The target is a putative 3-mercaptopyruvate sulfurtransferase from Actinomycetes.

Target sequence: MLDAAAAAEVARRGILLDARATERFEGRTEPIDAVAGHIPGARNAPLDEFTGADGRLLDKERLHAYFASKGVFDSAEVGAYCGSGITAARMALALRQIGVTPAVYVGSWSEWITDPDRPVATGAE

Starting nanobody, numbered sequentially along the chain: QVQLQESGGGLVQAGSSLRLACAATGSISSILDSGWYRQAPGKQRGMVAIINSGGNTNYADSVKGRFTISRDNAKNTVYLQMNSLKPEDTATYYCHARIREPESPPGIYYSYWGQGTQVTVSS

The two are predicted to dock like this:
């Protein structure tokens, strides 16, 4: 499990994935949390892009291709977060199907923003 | 240099109103969110109200219905209208904003704080 400082380190030296909707990640809308945006250095991997319409994970071949496109195989250090931790657990299950065990930042976005001194990024990167 | 300057604090009777203002000046490309935090003696600094770039607001439970945050984007100024003030609202109020300077990496916002303004509410 990651705390906020460890999540920031994974974003810098590894691959940190954000499972929230792209509009929230990019900072275009934020209907739930007080602050819009994402952890600087994170990459967006929204839940609906690695699950089917029935809510089940995509098959292993498609999960592999998807997370490869996110750079997951470029580093031994992979982390995951979301809004409040629940969706990140589903991402962790998806990654385990393709042989990757991520560290989860359970506090996620809702905890990241509780410290006003933490920086925030917007946009696709 | 980005600077945040609070104004509008003071000593008032319980039940009174005050309006705080916080002006952001300097080299500012954009402001992501801004708001107010307060710290009473012996307490931790806590969020009072935040307004984000889309205009969505968030309030501490203790001030809901009494305080209103608003923003004038043309003046880079955020306001806190404080109605029905109680002695428990006595604190130093700090302005906070996440701001991107023109020379900063695109999309990255850093925190800036004002020096604080004292609000004292007597019974």
């Amino acid at each position: 499990m990651l705390d906020a400082a460890a999540a920031a380190e994974v974003a810098r030296r590894g691959i940190l994935l954000d499972a929230r909707a792209t509009e929230r990640f990019e900072g275009r809308t934020e209907p739930i949390d007080a602050v819009a945006g994402h952890i600087p250095g994170a990459r967006n991997a929204p839940l609906d892009e690695f699950t089917g319409a029935d809510g089940r994970l995509l098959d292993k071949e498609r999960l592999h291709a998807y997370f490869a496109s996110k750079g997951v195989f470029d580093s031994a250090e992979v982390g995951a977060y979301c809004g409040s931790g629940i969706t990140a657990a589903r991402m962790a299950l998806a990654l385990r199907q393709i042989g990757v065990t991520p560290a989860v930042y359970v506090g996620s976005w809702s905890e990241w923003i509780t410290d006003p001194d933490r920086p925030v990024a917007t946009g696709a990167e | 240099q980005v600077q945040l300057q609070e104004s509008g604090g003071g000593l008032v009777q319980a039940g009174s109103s005050l309006r705080l203002a916080c002006a952001a000046t300097g080299s500012i490309s954009s402001i992501l969110d801004s708001g107010w935090y307060r710290q009473a003696p012996g307490k931790q600094r806590g969020m009072v109200a935040i307004i984000n770039s889309g205009g969505n607001t968030n309030y501490a439970d203790s001030v809901k219905g009494r305080f209103t945050i608003s923003r004038d984007n043309a003046k880079n100024t955020v306001y806190l209208q404080m109605n029905s003030l109680k002695p428990e609202d006595t604190a130093t109020y700090y302005c906070h904003a996440r701001i991107r300077e023109p020379e900063s990496p695109p999309g990255i916002y850093y925190s800036y704080w004002g020096q604080g303004t004292q609000v004292t509410v007597s019974s």

Every structure and binding outcome here is a computer prediction, and none has been measured in the lab.

Problem: What do I108Y and S111Q, both in CDR3, do to the starting nanobody?

Solution: The pair underperforms in silico and is dropped. I108 rested against the target's A121, while S111 hydrogen-bonded to its P116 backbone and touched D117. Y108 finds no stable partner, and Q111 only grazes P116. The nanobody shifts, trading its CDR1 contacts for new ones at the target's D33, A34 and T114.

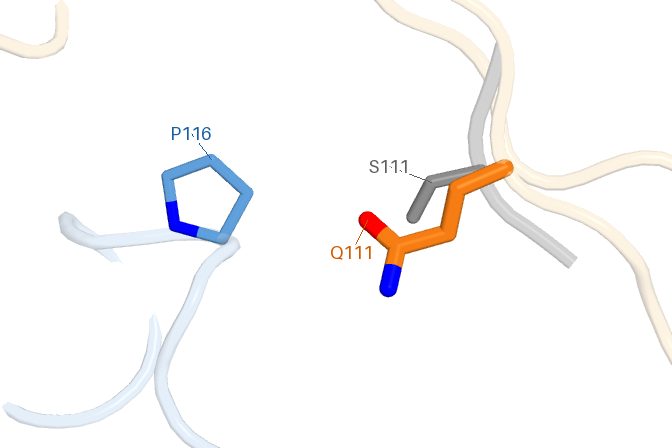
S111Q near the target's P116, with the old binder laid onto the new pose, the old side chain gray, the new one orange and target residues blue. In every panel, a dashed line is a polar contact in that particular model; only those that persist from model to model count as bonds in the text.

Problem: How does the starting design respond to G107Y in CDR3?

Solution: Computed binding goes up, making this the current lead. Position 107 keeps its backbone hydrogen bond to the target's T122, and the new ring also lies against that residue. Covering surface that glycine cannot reach may explain the gain, even though the binder's I108 loses touch with the target's A121.

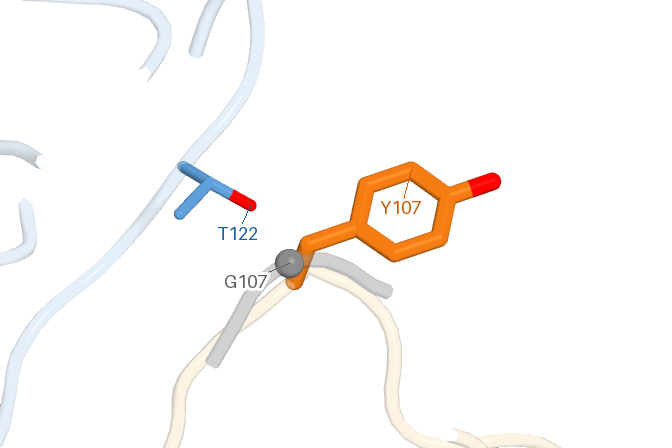
G107Y beside the target's T122.

Problem: Next comes R98K in CDR3. What follows from exchanging one positive side chain for another?

Solution: The change is predicted to impair binding severely and is not kept. R98 hydrogen-bonds to the target backbone at D115, P116 and R118, and lies against P116 and V120. Lysine retains only the P116 bond and the V120 contact. Charge alone seems insufficient: arginine's broad guanidinium group can bridge backbone carbonyls that lysine's compact tip cannot span.

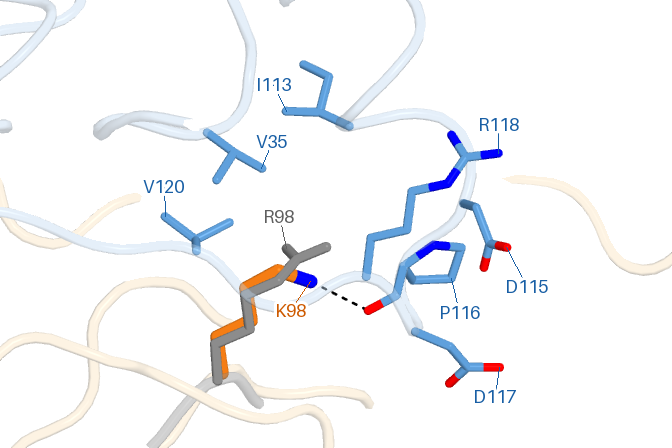
R98K among the target's D115, P116, R118 and V120.

Problem: What if N58R in CDR2 is combined with S111D in CDR3?

Solution: The calculation strongly disfavors the pair, so the current lead stays. N58 sat against the target's A34 and S111 against P116 and D117, but the variant has no reliable docking position. An aspartate beside the target's acidic D117 could be repelled, though this step cannot separate that from the effect of the arginine.

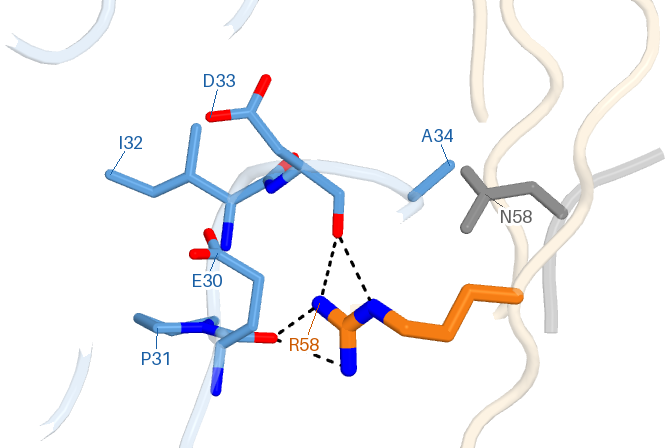
N58R near the target's E30 to A34.

Problem: At the same positions, how do N58F and S111Q fare?

Solution: They underperform badly in silico and are discarded. F58 extends the contact with the target's A34 to I32 and D33. Q111 stays against the target's D117, but its backbone partner moves from P116 to D117, and the binder's N52 gains a bond to the target's E30. These contacts do not explain so large a drop.

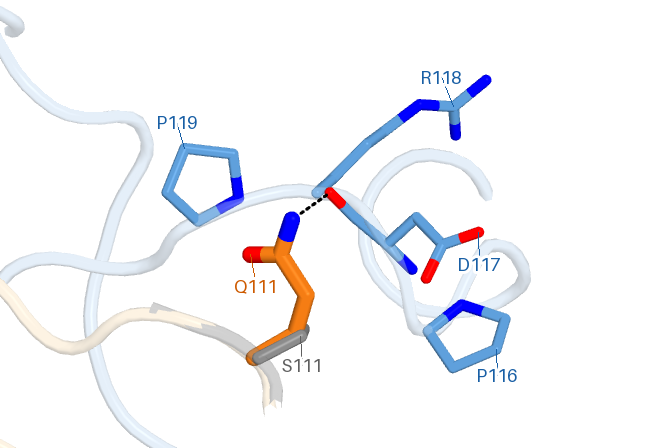
S111Q beside the target's P116 to P119.

Problem: What does Y109V do in CDR3?

Solution: Computed binding falls sharply, and tyrosine stays. Y109 pairs its backbone with the target's V120 and rests against T122, whereas the valine variant cannot be placed with confidence. Any backbone could in principle make that bond, so the larger side chain may be what holds it in position.

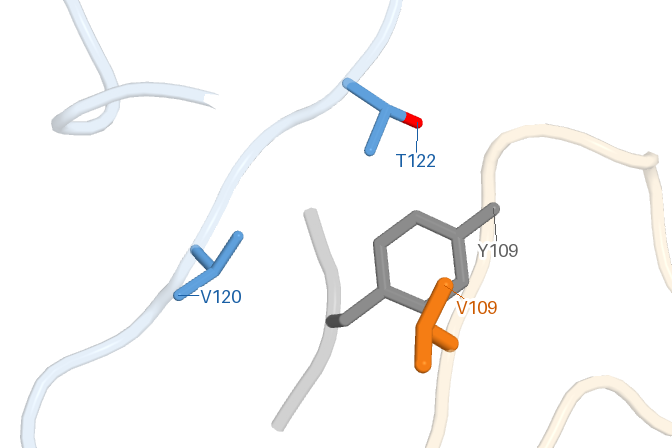
Y109V with the target's V120 and T122.

Problem: What comes of making R98E and Y107W together in CDR3?

Solution: The combination is heavily disfavored by the calculation and set aside. R98 bonded to the target loop around P116 and Y107 to T122, but now no dependable complex emerges. Glutamate cannot donate hydrogen bonds to carbonyls as arginine does, making it a plausible culprit, although tryptophan is not tested alone.

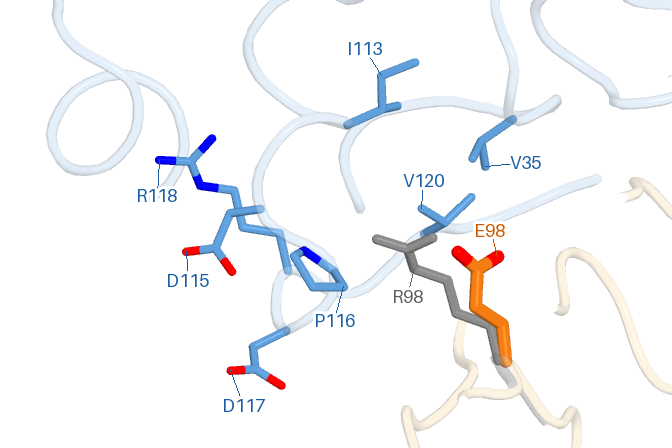
R98E laid onto the earlier design's pose, near the target's D115, P116, R118 and V120.

Problem: How does removing a CDR3 side chain with I108G affect the design?

Solution: It is predicted to impair binding greatly and is not adopted. In the current lead, I108 leans on the target's P40. With glycine, the model settles on no convincing arrangement. Glycine may both remove a hydrophobic contact and loosen the backbone between the binder's Y107 and Y109, which each bond to the target.

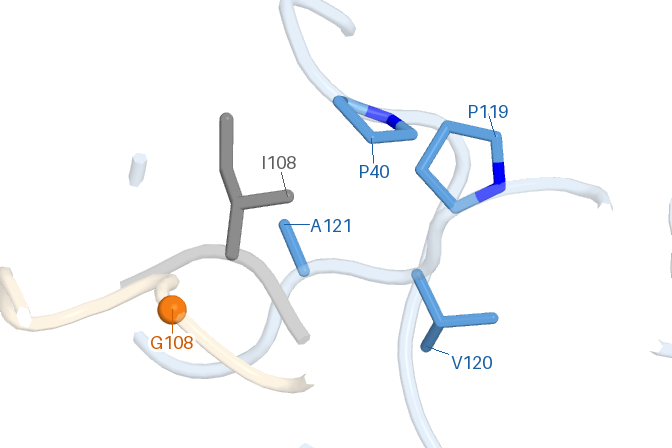
I108G near the target's P40, P119, V120 and A121.

Problem: What happens with Y109S, which puts a small polar residue in CDR3?

Solution: Computed binding drops steeply, leaving the current lead in place. Serine keeps neither tyrosine's bond to the target's V120 nor its contact with T122. The nanobody moves, picking up the target's D33, A34 and T114, while its own H96 and R98 lose their bonds to P116 and D115, respectively. Position 109 appears to help align the rest of CDR3.

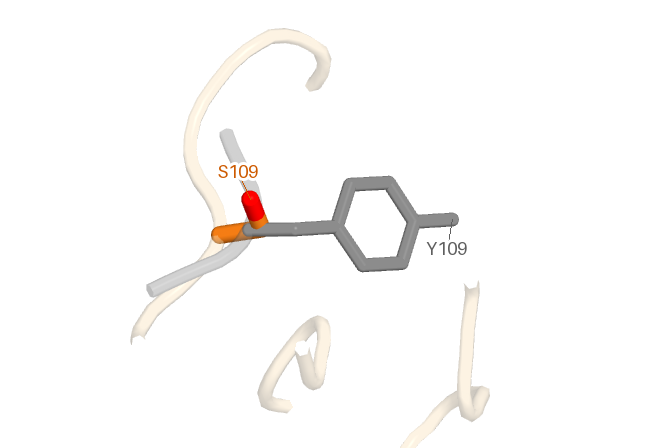
Y109S with the old binder laid onto the new pose and no target residue close enough to draw.

Problem: How do H96I and Y109I work as a pair in CDR3?

Solution: This variant underperforms by a wide margin in silico and is dropped. H96 touched the target's P116 and bonded to its backbone, while Y109 held V120 and T122. No trustworthy binding mode remains. Isoleucine has neither histidine's polar groups nor tyrosine's ring, and either loss could matter.

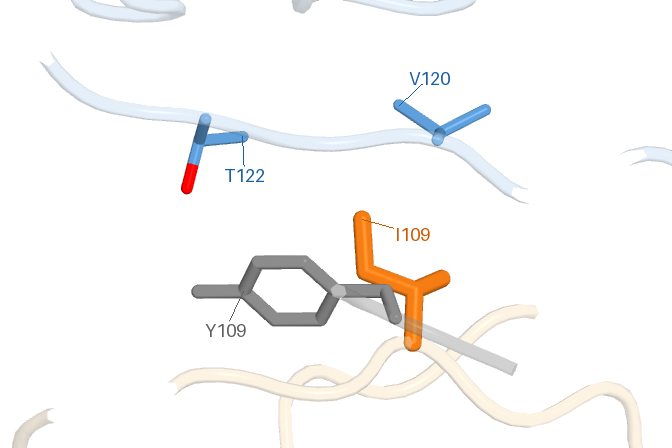
Y109I with the target's V120 and T122.

Problem: What is the effect of N56G in CDR2 alongside R98V in CDR3?

Solution: The calculation comes down firmly against them, and neither is kept. N56 bonded to the target's E30 backbone and R98 to the loop around P116. The replacements have no side-chain hydrogen-bonding groups, and the nanobody's placement becomes uncertain. This fits a need for arginine at 98, though glycine's share is unknown.

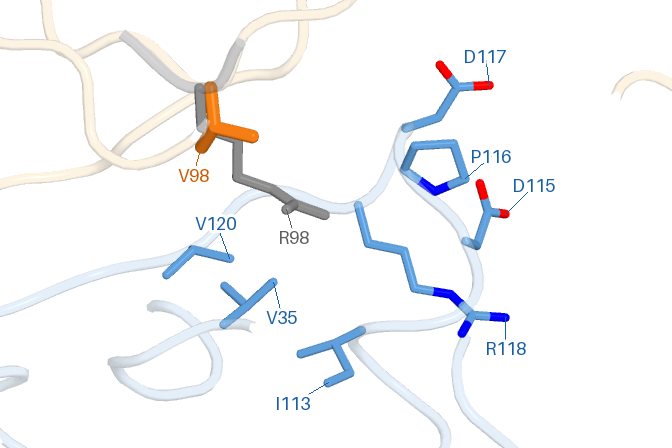
R98V near the target's D115, P116, R118 and V120.

Problem: What about N52Q in CDR2 together with I108V in CDR3?

Solution: The pair outperforms the current lead in silico and replaces it. N52 only brushed the target's E30, D33 and A34. Glutamine, one carbon longer, hydrogen-bonds to the backbone of each and nestles against E30 and A34. V108 touches the target's P40 and P119 to A121 more lightly, and the binder's framework R45 gains a salt bridge to the target's D117. Glutamine's reach is an appealing explanation, but neither change is tested alone.

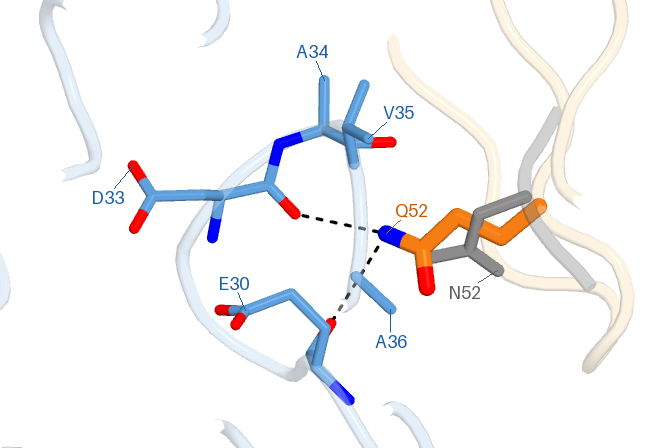
N52Q beside the target's E30, D33 and A34.

Problem: How does an aromatic ring fare at CDR3 position 98, with R98Y?

Solution: Computed binding goes far down, so arginine stays. Tyrosine lies against the target's V35 and V120 but makes none of arginine's backbone bonds. The binder's D33 gains a bond to the target's A36, while its L32, N56 and S111 each lose an interaction. Hydrophobic contact apparently cannot replace arginine's hydrogen bonds.

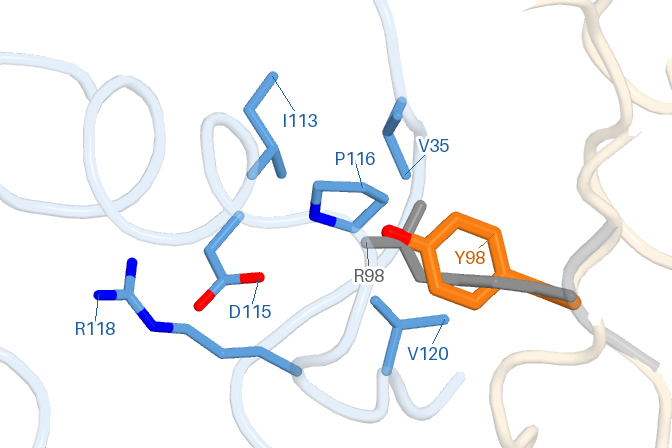
R98Y among the target's V35, D115, P116, R118 and V120.

Problem: What does L32N, a swap from hydrophobic to polar, do in CDR1?

Solution: It is predicted to improve binding and joins the current lead. Leucine rested on the target's V120 and T122, whereas asparagine hydrogen-bonds to the target's A36 backbone. The binder's R45 loses its salt bridge to the target's D117. A well-placed amide seems to be worth more here than the contacts given up.

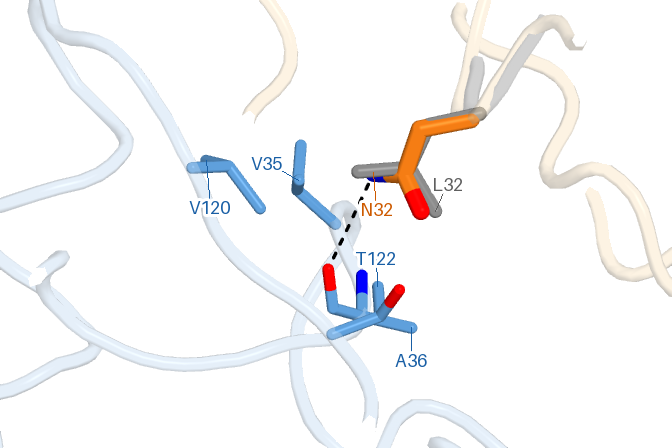
L32N among the target's V35, A36, V120 and T122.

Problem: What happens with N58T in CDR2?

Solution: Computed binding is about the same, so N58 is retained. Threonine sits against the target's A34 just as asparagine does, suggesting that this contact does not depend on the amide.

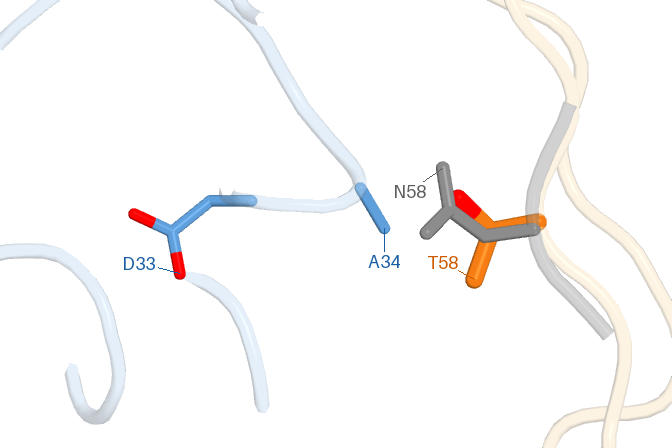
N58T next to the target's D33 and A34.

Problem: How does N56R, also in CDR2, compare?

Solution: The calculation shows no clear preference, and N56 stays. Arginine preserves the bond to the target's E30 backbone, then also touches P31 and bonds to its backbone. The extra contacts bring no evident gain, perhaps because ordering a long, flexible side chain has a cost.

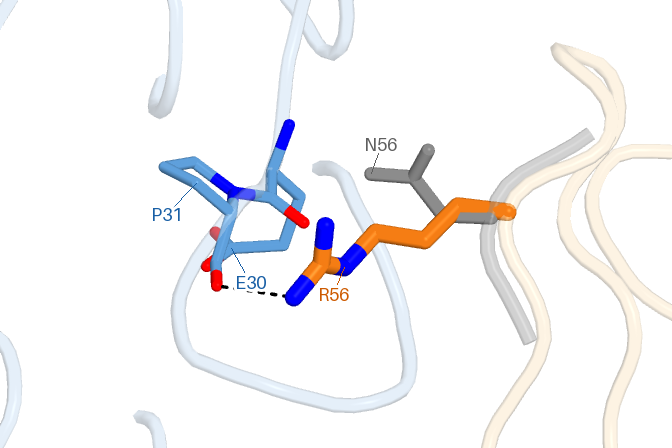
N56R with the target's E30 and P31.

Problem: What does removing a hydroxyl with Y107F do in CDR3?

Solution: The variant performs on a par with the current lead in silico and is not taken up. Phenylalanine keeps the backbone bond to the target's T122 and rests against that residue. The hydroxyl appears dispensable, consistent with the ring providing the earlier gain over glycine.

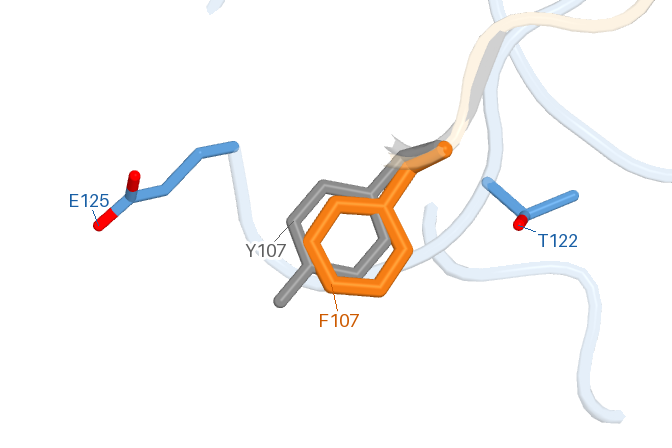
Y107F near the target's T122 and E125.

Problem: How does Y109L fare in CDR3?

Solution: Computed binding goes down, and tyrosine is kept. Leucine preserves both the backbone bond to the target's V120 and the contact with T122, while the binder's Y107 gains contact with the target's E125. The contacts do not explain the loss, but it is milder than with valine or serine, so leucine may supply part of the bulk this position needs.

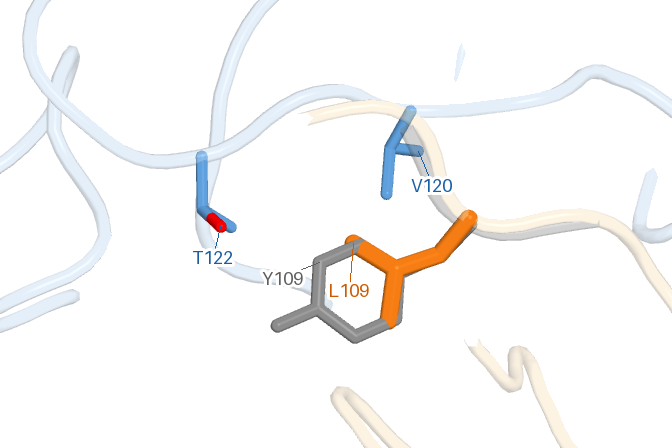
Y109L with the target's V120 and T122.

The best design carries L32N, N52Q, G107Y and I108V. It far outperforms the starting nanobody in silico, and its interface is predicted with confidence.

Final sequence: QVQLQESGGGLVQAGSSLRLACAATGSISSINDSGWYRQAPGKQRGMVAIIQSGGNTNYADSVKGRFTISRDNAKNTVYLQMNSLKPEDTATYYCHARIREPESPPYVYYSYWGQGTQVTVSS

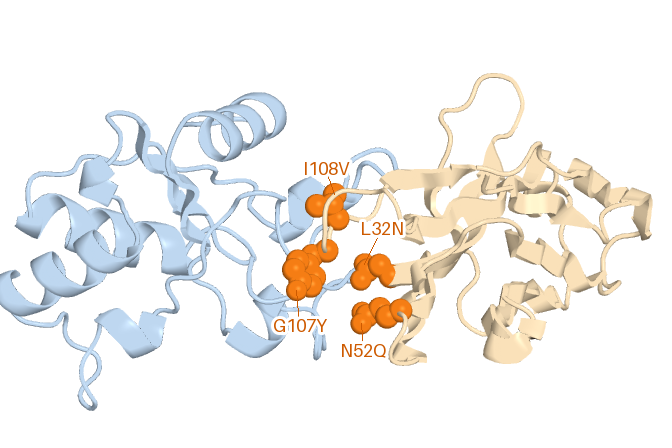
The final complex, with the target pale blue, the binder pale orange and the side chains that differ from the start as orange spheres.

The predictions favor a binder that hydrogen-bonds to the exposed backbone of this target's loops. Along the target's D115 to T122, they favor arginine at binder position 98, tyrosine at 109, an aromatic ring at 107 and a branched hydrophobic residue at 108. The binder's Y37, H96, Y110, S111 and W113 complete this patch around the target's P116, D117 and P119, though none is tested alone.

On the target's E30 to A36 loop, the calculation favors amides that reach the backbone: asparagine at binder position 32 and glutamine at 52, the latter tested only with I108V. It tolerates asparagine or arginine at 56, and asparagine or threonine at 58.

The predictions argue against replacing R98, even with lysine, shrinking Y109 or putting glycine at 108. Bulky residues at 58 and glutamine or aspartate at 111 also merit caution, although they are disfavored only in combinations.